The target is an MJ1316 RNA cyclic group end recognition domain-containing protein from Aciduliprofundum, possibly a single domain of it: MVRKILNEYKWRQDRDFNLIEVHYIDRLSPRGYAILKGEDIEDMGDRFIFTKNGMIPYHRVIRILYDGKIIYEKTRGYHNKYSKKP

The starting binder is a 122-residue nanobody: QVQLQESGGGLVQAGGSLRLSCAVSGSISEIDSTDWYRQAPGKQRELVASLLSDGITTYADSVKGRFTITRDNAKNTVYLQMNSLKPEDTAVYYCHAVILTADSGPLFKHYWGQGTQVTVSS

Backbone model:
């Protein structure tokens, strides 16, 4: 879960949260997503990542990177319909 | 430039029903959630019902089985059907939504209606 991963990296003593990048859906962007850096995250709420300029629902997150390495990637097509293909 | 307008409040006897409406208008790109809150005099505003963009609903324990939140996507309108009303349901009911506007870039913001009074007499 996105919230759990972000909280783990925020509070672990051996991690630098400033090395976090969150990639999230932005349908207005030519590449289809925008990037939120760990330094711009103010808080992790129940359903939203809070920033100075607004919020991002966790379900819009497609990837999380730490120090340039992917640590979370949203599984495409995951839900009951596709997991029960005939 | 997003506006939330509640309607459907009023006076009703205990055991009765009301249907609240919240019309959402403006330059809307996406709605993440729509919610109903209520605030009785001297109390904090409390969440009553939520409807998420994926269709998941949640309810406060005090209203489960009596209240139902629904959405008409064609009208951008959210409803709260309130059945078996009790005097303790008396409050101002507020529509709330988390909305992405065309002008806000990729970030969602909170929006609130002005509220509608529901009064349940014994």
């Amino acid at each position: 879960m996105v919230r759990k991963i972000l909280n783990e990296y925020k509070w672990r003593q051996d991690r630098d949260f400033n090395l976090i990048e969150v990639h999230y859906i932005d349908r207005l962007s030519p590449r289809g997503y925008a990037i939120l850096k760990g330094e711009d995250i103010e808080d992790m709420g129940d359903r939203f990542i809070f920033t100075k300029n607004g919020m991002i629902p966790y379900h819009r997150v497609i990837r999380i990177l730490y120090d340039g390495k992917i640590i979370y990637e949203k599984t495409r097509g995951y839900h009951n319909k596709y997991s029960k293909k005939p | 430039q997003v506006q939330l307008q509640e309607s459907g409040g009023g006076l009703v006897q205990a055991g009765g029903s009301l249907r609240l409406s919240c019309a959402v208008s403006g330059s809307i790109s996406e709605i993440d959630s729509t919610d109903w809150y209520r605030q009785a005099p001297g109390k904090q505003r409390e969440l009553v019902a939520s409807l998420l963009s994926d269709g998941i609903t949640t309810y406060a324990d005090s209203v489960k089985g009596r209240f139902t939140i629904t959405r008409d996507n064609a009208k951008n309108t959210v409803y709260l059907q309130m059945n078996s009303l009790k005097p303790e349901d008396t409050a101002v009911y507020y529509c709330h939504a988390v909305i992405l506007t065309a002008d806000s870039g990729p970030l969602f913001k909170h929006y609130w209606g002005q509220g509608t009074q529901v009064t349940v007499s014994s």

The site spans the target's strand residues Tyr24, Ala34, Phe48, Phe50, Thr51 and Gly54 to Pro57, loop residues Asp26, Leu28, Arg47 and Asn53, and helical His59 and Arg60. It mixes nonpolar surface with positive charge, and the nanobody initially meets it with CDR1 and CDR3. Numbering is sequential along each chain, not by an antibody scheme. All structures and binding effects here are predicted from modelled interfaces, not measured.

## Position 30

The p.Glu30Leu mutation in CDR1 seems to help predicted binding, and becomes the running best. Glutamate forms salt bridges with the target's Arg27 and Arg60, whereas leucine only grazes Arg60. The pose shifts, however: the binder's Asp32 switches from the target's Arg47 to Arg60, and its Asp35 and framework Tyr37 take up Arg47. That new arrangement probably outweighs the lost bridges.

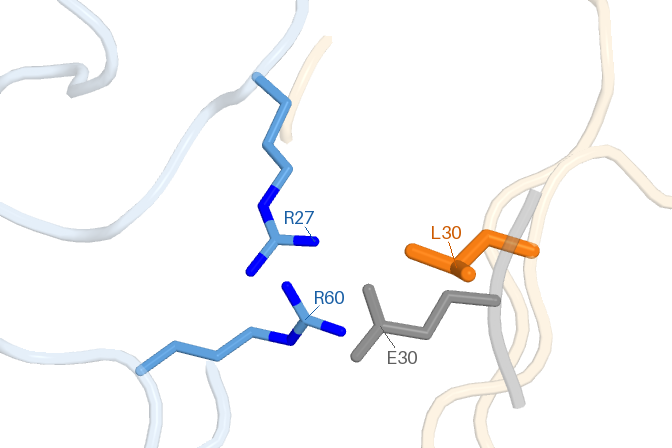
Close-up of p.Glu30Leu with target Arg27 and Arg60, showing the old side chain in gray, the new in orange and target residues in blue. Throughout, dashed lines are the polar contacts of just the one model drawn; a bond that most other predictions lack is treated as absent in the text.

## Position 109

If p.Lys109Asn is applied to CDR3, binding is predicted to fall sharply. Lysine only brushes the target's Asn53 and Met55, yet the asparagine variant cannot be placed reliably. Such light contacts do not explain the loss, and lysine stays.

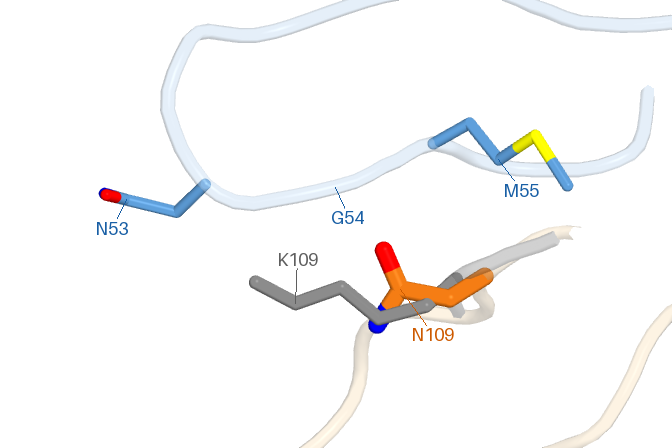
The p.Lys109Asn mutation near target Asn53, Gly54 and Met55.

## Position 108

The modelled effect of p.Phe108Met in CDR3 is much weaker engagement than the running best. Phenylalanine makes a backbone-to-backbone hydrogen bond with the target's Met55 and lies against Met55, Pro57 and Arg60. Methionine yields no convincing complex, which suggests that a flexible hydrophobic chain cannot replace the flat ring. Phenylalanine is retained.

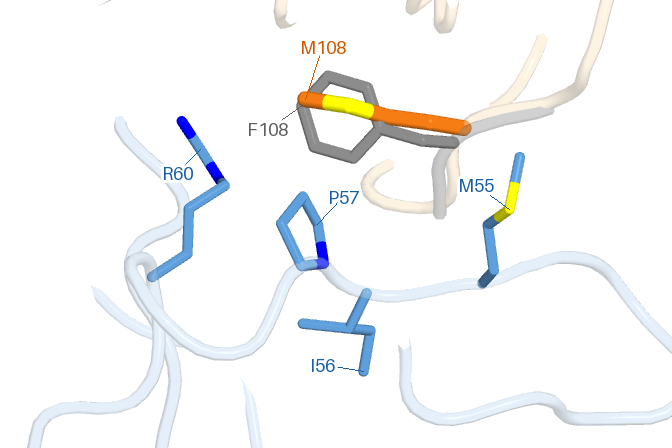
The p.Phe108Met mutation with target Met55, Ile56, Pro57 and Arg60.

## Position 30 again

For p.Leu30Asp, the computed verdict is a loss, so leucine remains. Aspartate restores the salt bridges to the target's Arg27 and Arg60, but the binder's Asp35, Tyr37 and Ser50 all release Arg47, and its Asp32 pairs with that arginine again. Either acid at position 30 appears to draw the nanobody into a less favorable arrangement.

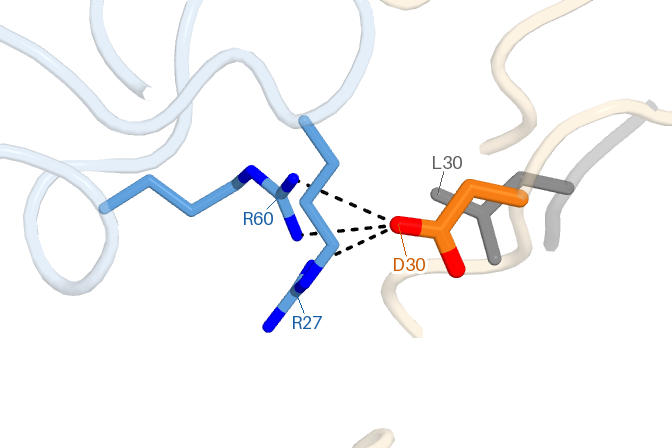
The p.Leu30Asp mutation beside target Arg27 and Arg60.

## Positions 53 and 100

Together, p.Ser53Asp in CDR2 and p.Leu100Met in CDR3 register as a possible affinity gain in the model, and both enter the running best. Neither original residue has a steady contact. The binder's Asp53 now forms a salt bridge with the target's Arg60, while Met100 skims the target's Asp26 and Leu28. The binder's Asp32 also settles against Arg60, though its Ser50 loses a hydrogen bond to Arg47. The new charge pair is chemically attractive, but the two mutations' contributions cannot be separated.

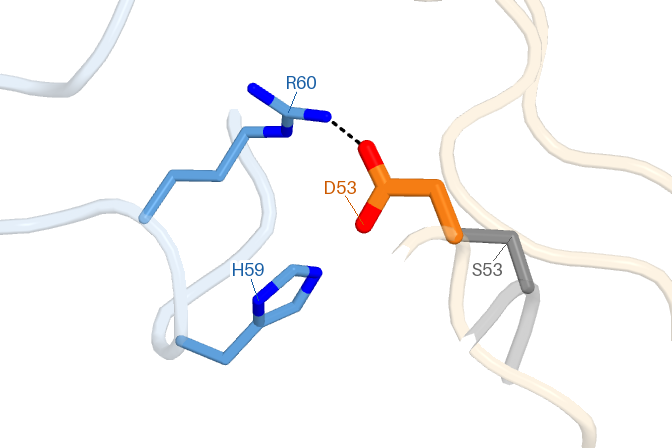
The p.Ser53Asp mutation with target His59 and Arg60.

## Positions 35 and 52

The variant combining p.Asp35Tyr in CDR1 with p.Leu52Ser in CDR2 is predicted to be strongly affinity-lowering, and is dropped. It removes both the aspartate paired with the target's Arg47 and the leucine resting on His59, and no dependable pose emerges. Lost charge, added bulk or lost packing could each be responsible.

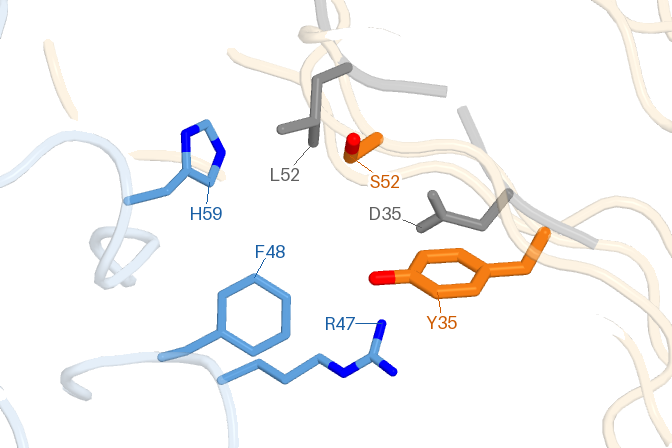
The p.Asp35Tyr and p.Leu52Ser mutations near target Arg47, Phe48 and His59.

## Position 56

The p.Ile56Ser mutation in the binder's CDR2 seems to do little to predicted binding. Neither side chain touches the target consistently, which presumably explains the indifference. The running best keeps isoleucine.

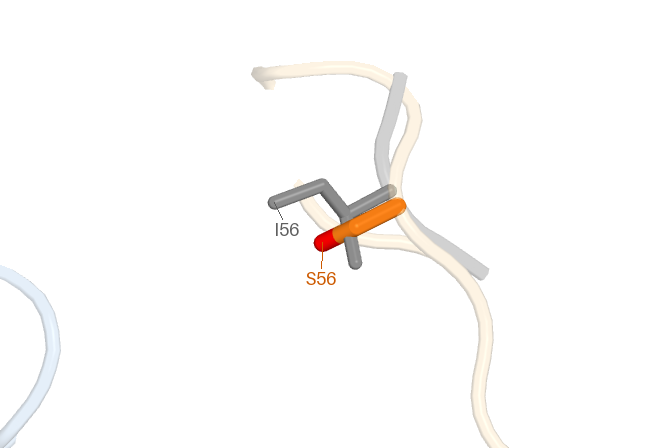
The p.Ile56Ser mutation, with no target residue near enough to draw.

## Position 110

With p.His110Gln in CDR3, binding is expected to rise, and this variant becomes the running best. Both residues lie against the target's Met55. Glutamine's more flexible side chain may fit better there, but the unchanged contact does not explain the gain.

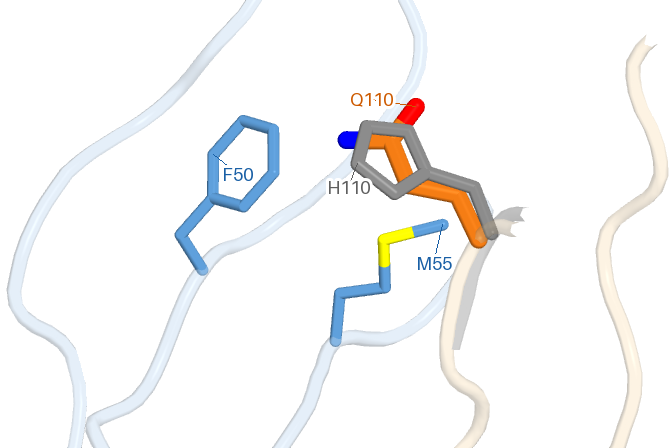
The p.His110Gln mutation beside target Phe50 and Met55.

## Positions 30 and 52

The combined effect of p.Leu30Phe and p.Leu52Ser is reduced predicted engagement, and neither is kept. Phenylalanine presses on the target's Arg60 more fully than leucine does, but serine no longer reaches His59. The binder's Asp32 also loses its packing against Arg60, and its Pro106 leaves the target's Ala34. The ring may crowd Asp32, or the uncovered histidine may be the cost.

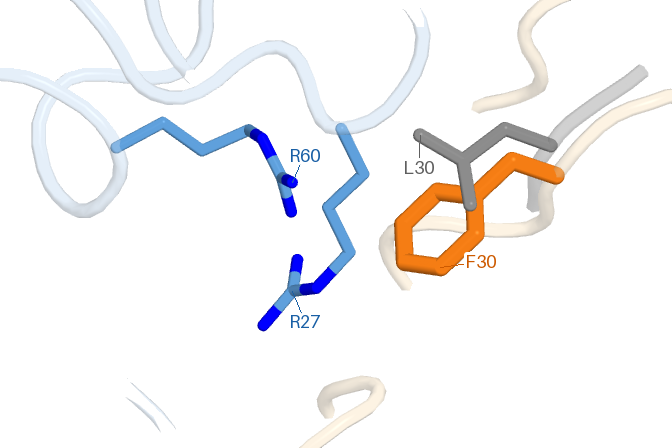
The p.Leu30Phe mutation with target Arg27 and Arg60.

## Position 32

For p.Asp32Asn in CDR1, the model's verdict is a large loss, and aspartate stays. Aspartate sits against the target's Pro57, His59 and Arg60, hydrogen bonding to the histidine and forming a salt bridge with the arginine. Asparagine still touches Pro57 and hydrogen bonds to His59 and Arg60, but lacks the charge. The binder's Pro106 also trades its backbone hydrogen bond to the target's Tyr24 for simple packing. Since the two side chains are so alike in shape, charge is probably what matters.

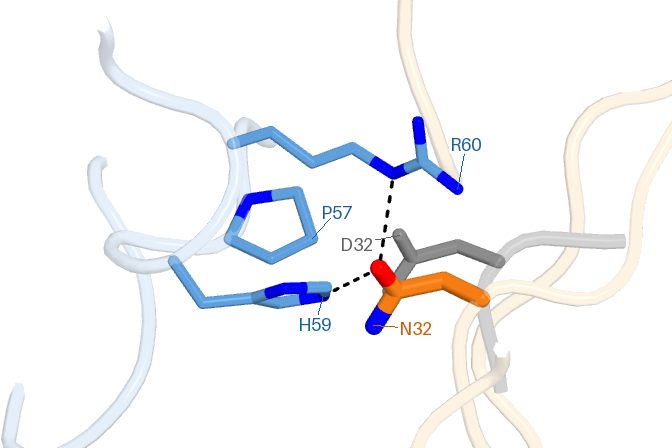
The p.Asp32Asn mutation among target Pro57, His59 and Arg60.

## Position 32 again

The p.Asp32Tyr mutation is flagged for a steep predicted drop in affinity, and is set aside. Tyrosine lies against the target's Phe48, Pro57 and His59 but gives up aspartate's polar bonds. Three other binder-to-target contacts go too: Tyr37 to Arg47, Leu52 to His59 and Asp53 to Arg60. Extra CDR3 packing around the target's Tyr24 and Asp26 apparently cannot compensate.

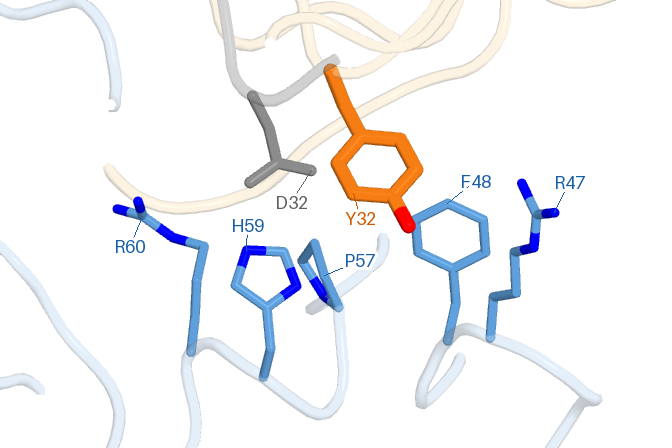
The p.Asp32Tyr mutation with target Arg47, Phe48, Pro57, His59 and Arg60.

## Positions 106 and 109

The CDR3 variant carrying p.Pro106Asn and p.Lys109Arg comes out as affinity-preserving in the model, leaving the running best unchanged. Asparagine keeps proline's backbone hydrogen bond to the target's Tyr24 and its contact with Ala34, and adds another bond to Tyr24. Arginine, where lysine made only glancing contact, bonds to the backbone of the target's Asn53. These extra hydrogen bonds may merely replace bonds to water.

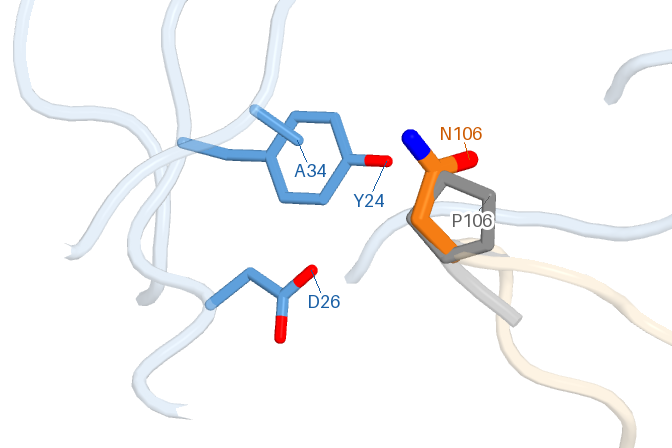
The p.Pro106Asn mutation near target Tyr24, Asp26 and Ala34.

## Positions 106 and 107

The CDR3 pair p.Pro106Ile and p.Leu107Val seems to hurt predicted binding, and is not carried forward. Isoleucine preserves the contacts with the target's Tyr24 and Ala34, and valine, like leucine, meets its Asn53, Gly54 and Ile56. The partners therefore do not account for the loss. Valine may fill the space less well, or two beta-branched residues may strain the loop.

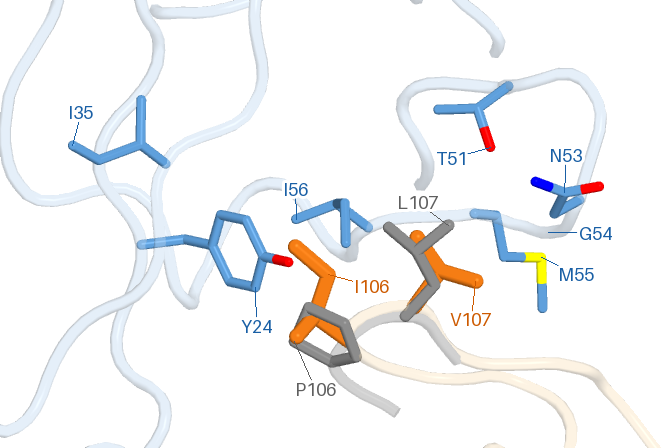
The p.Pro106Ile and p.Leu107Val mutations with target residues including Tyr24, Asn53, Gly54 and Ile56.

## Position 96

If p.His96Tyr is introduced at the base of CDR3, binding is expected to stay about flat. Histidine rests on the target's Phe48, while tyrosine makes only light contact with Arg47 and Phe48. The position appears to tolerate either ring, and histidine is kept.

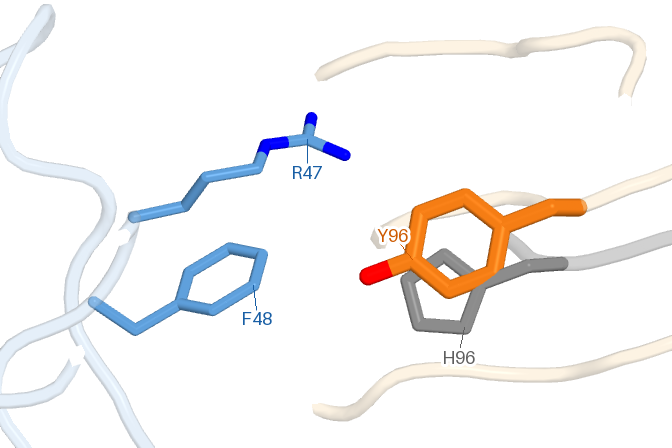
The p.His96Tyr mutation beside target Arg47 and Phe48.

## Positions 52 and 98

The computed effect of p.Leu52Ser with p.Val98Phe is greatly reduced engagement, and both are discarded. Leu52 normally covers the target's His59, and Val98 in CDR3 fits against its Phe48 and Met55. The variant finds no credible pose. Phenylalanine may be too large here, but Ser52 accompanies two other losses and is never tested alone, so the cause remains open.

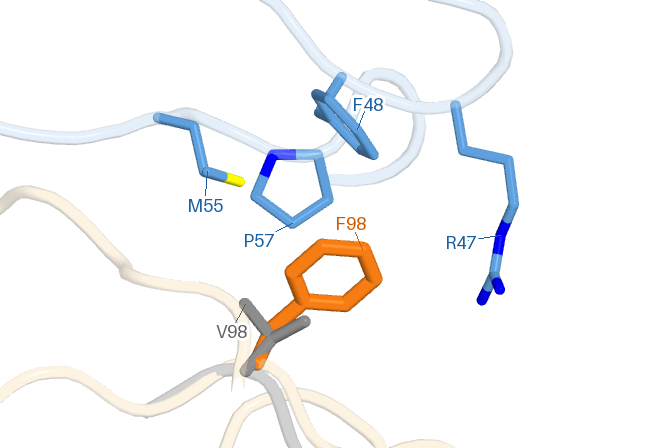
The p.Val98Phe mutation with target Arg47, Phe48, Met55 and Pro57.

## Positions 32 and 110

For p.Asp32Tyr with p.Gln110His, the predicted verdict is a heavy loss, and the running best stands. Histidine touches the target's Met55 just as glutamine does. Tyrosine again swaps aspartate's polar bonds for packing, here against the target's Arg47, Phe48, Pro57 and His59. The pose moves, pulling the binder's Asp35 and Tyr37 off Arg47 and its Leu52 off His59. Tyr32 is very costly by itself, so it probably explains much of this.

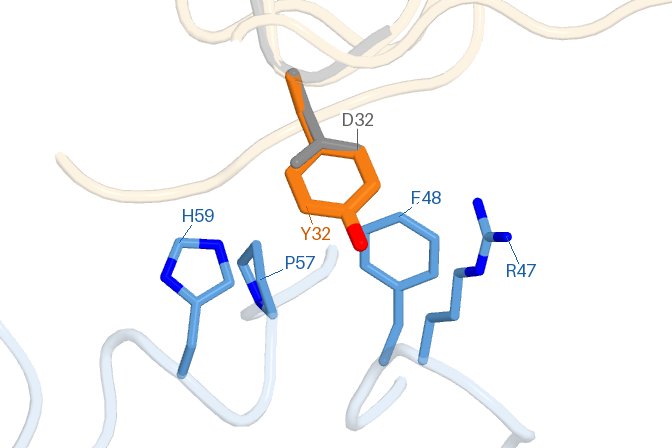
The p.Asp32Tyr mutation with target Arg47, Phe48, Pro57 and His59, the old binder overlaid on the new pose.

## What the target wants

The best design overall carries p.Glu30Leu, p.Ser53Asp, p.Leu100Met and p.His110Gln. It is predicted to bind far better than the start, with a confidently modelled interface.

Its sequence is: QVQLQESGGGLVQAGGSLRLSCAVSGSISLIDSTDWYRQAPGKQRELVASLLDDGITTYADSVKGRFTITRDNAKNTVYLQMNSLKPEDTAVYYCHAVIMTADSGPLFKQYWGQGTQVTVSS

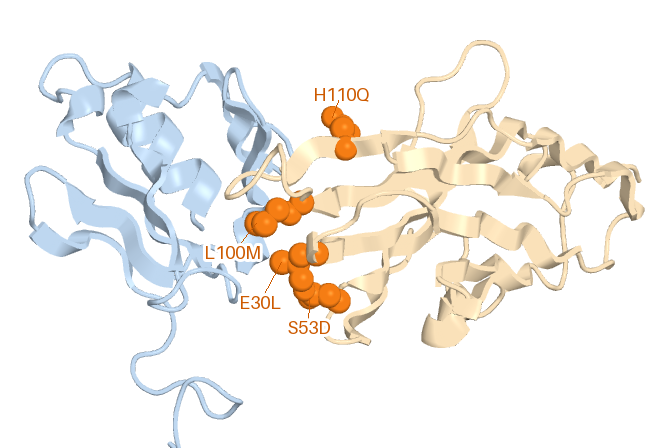
The final complex, with the target pale blue, the binder pale orange and side chains that differ from the start as orange spheres.

The predictions favor precisely placed acids against the target's arginines. The binder's Asp32 and Asp53 pair with Arg60, with Asp32 also bonding to His59. Its Asp35 pairs with Arg47, supported by hydrogen bonds from Ser33, Tyr37 and Ser50. At position 30, leucine does better than either acid, despite their salt bridges.

On the nonpolar surface, the models favor the binder's aromatic Phe108 over the target's Met55, Pro57 and Arg60, and glutamine at 110 beside Met55. They also support keeping the binder's Val98 on Phe48 and Met55, Leu52 on His59, and Leu107 on Asn53 to Ile56, though these are tested only in pairs. The backbone hydrogen bonds from binder positions 106 and 108 to the target's Tyr24 and Met55 complete the interface.

The predictions argue most clearly against removing the charge at binder position 32, putting an acid at 30, replacing the ring at 108 with methionine, or shortening Lys109 to asparagine. Binder positions 56 and 96 look more forgiving, and an added contact does not by itself promise better predicted binding.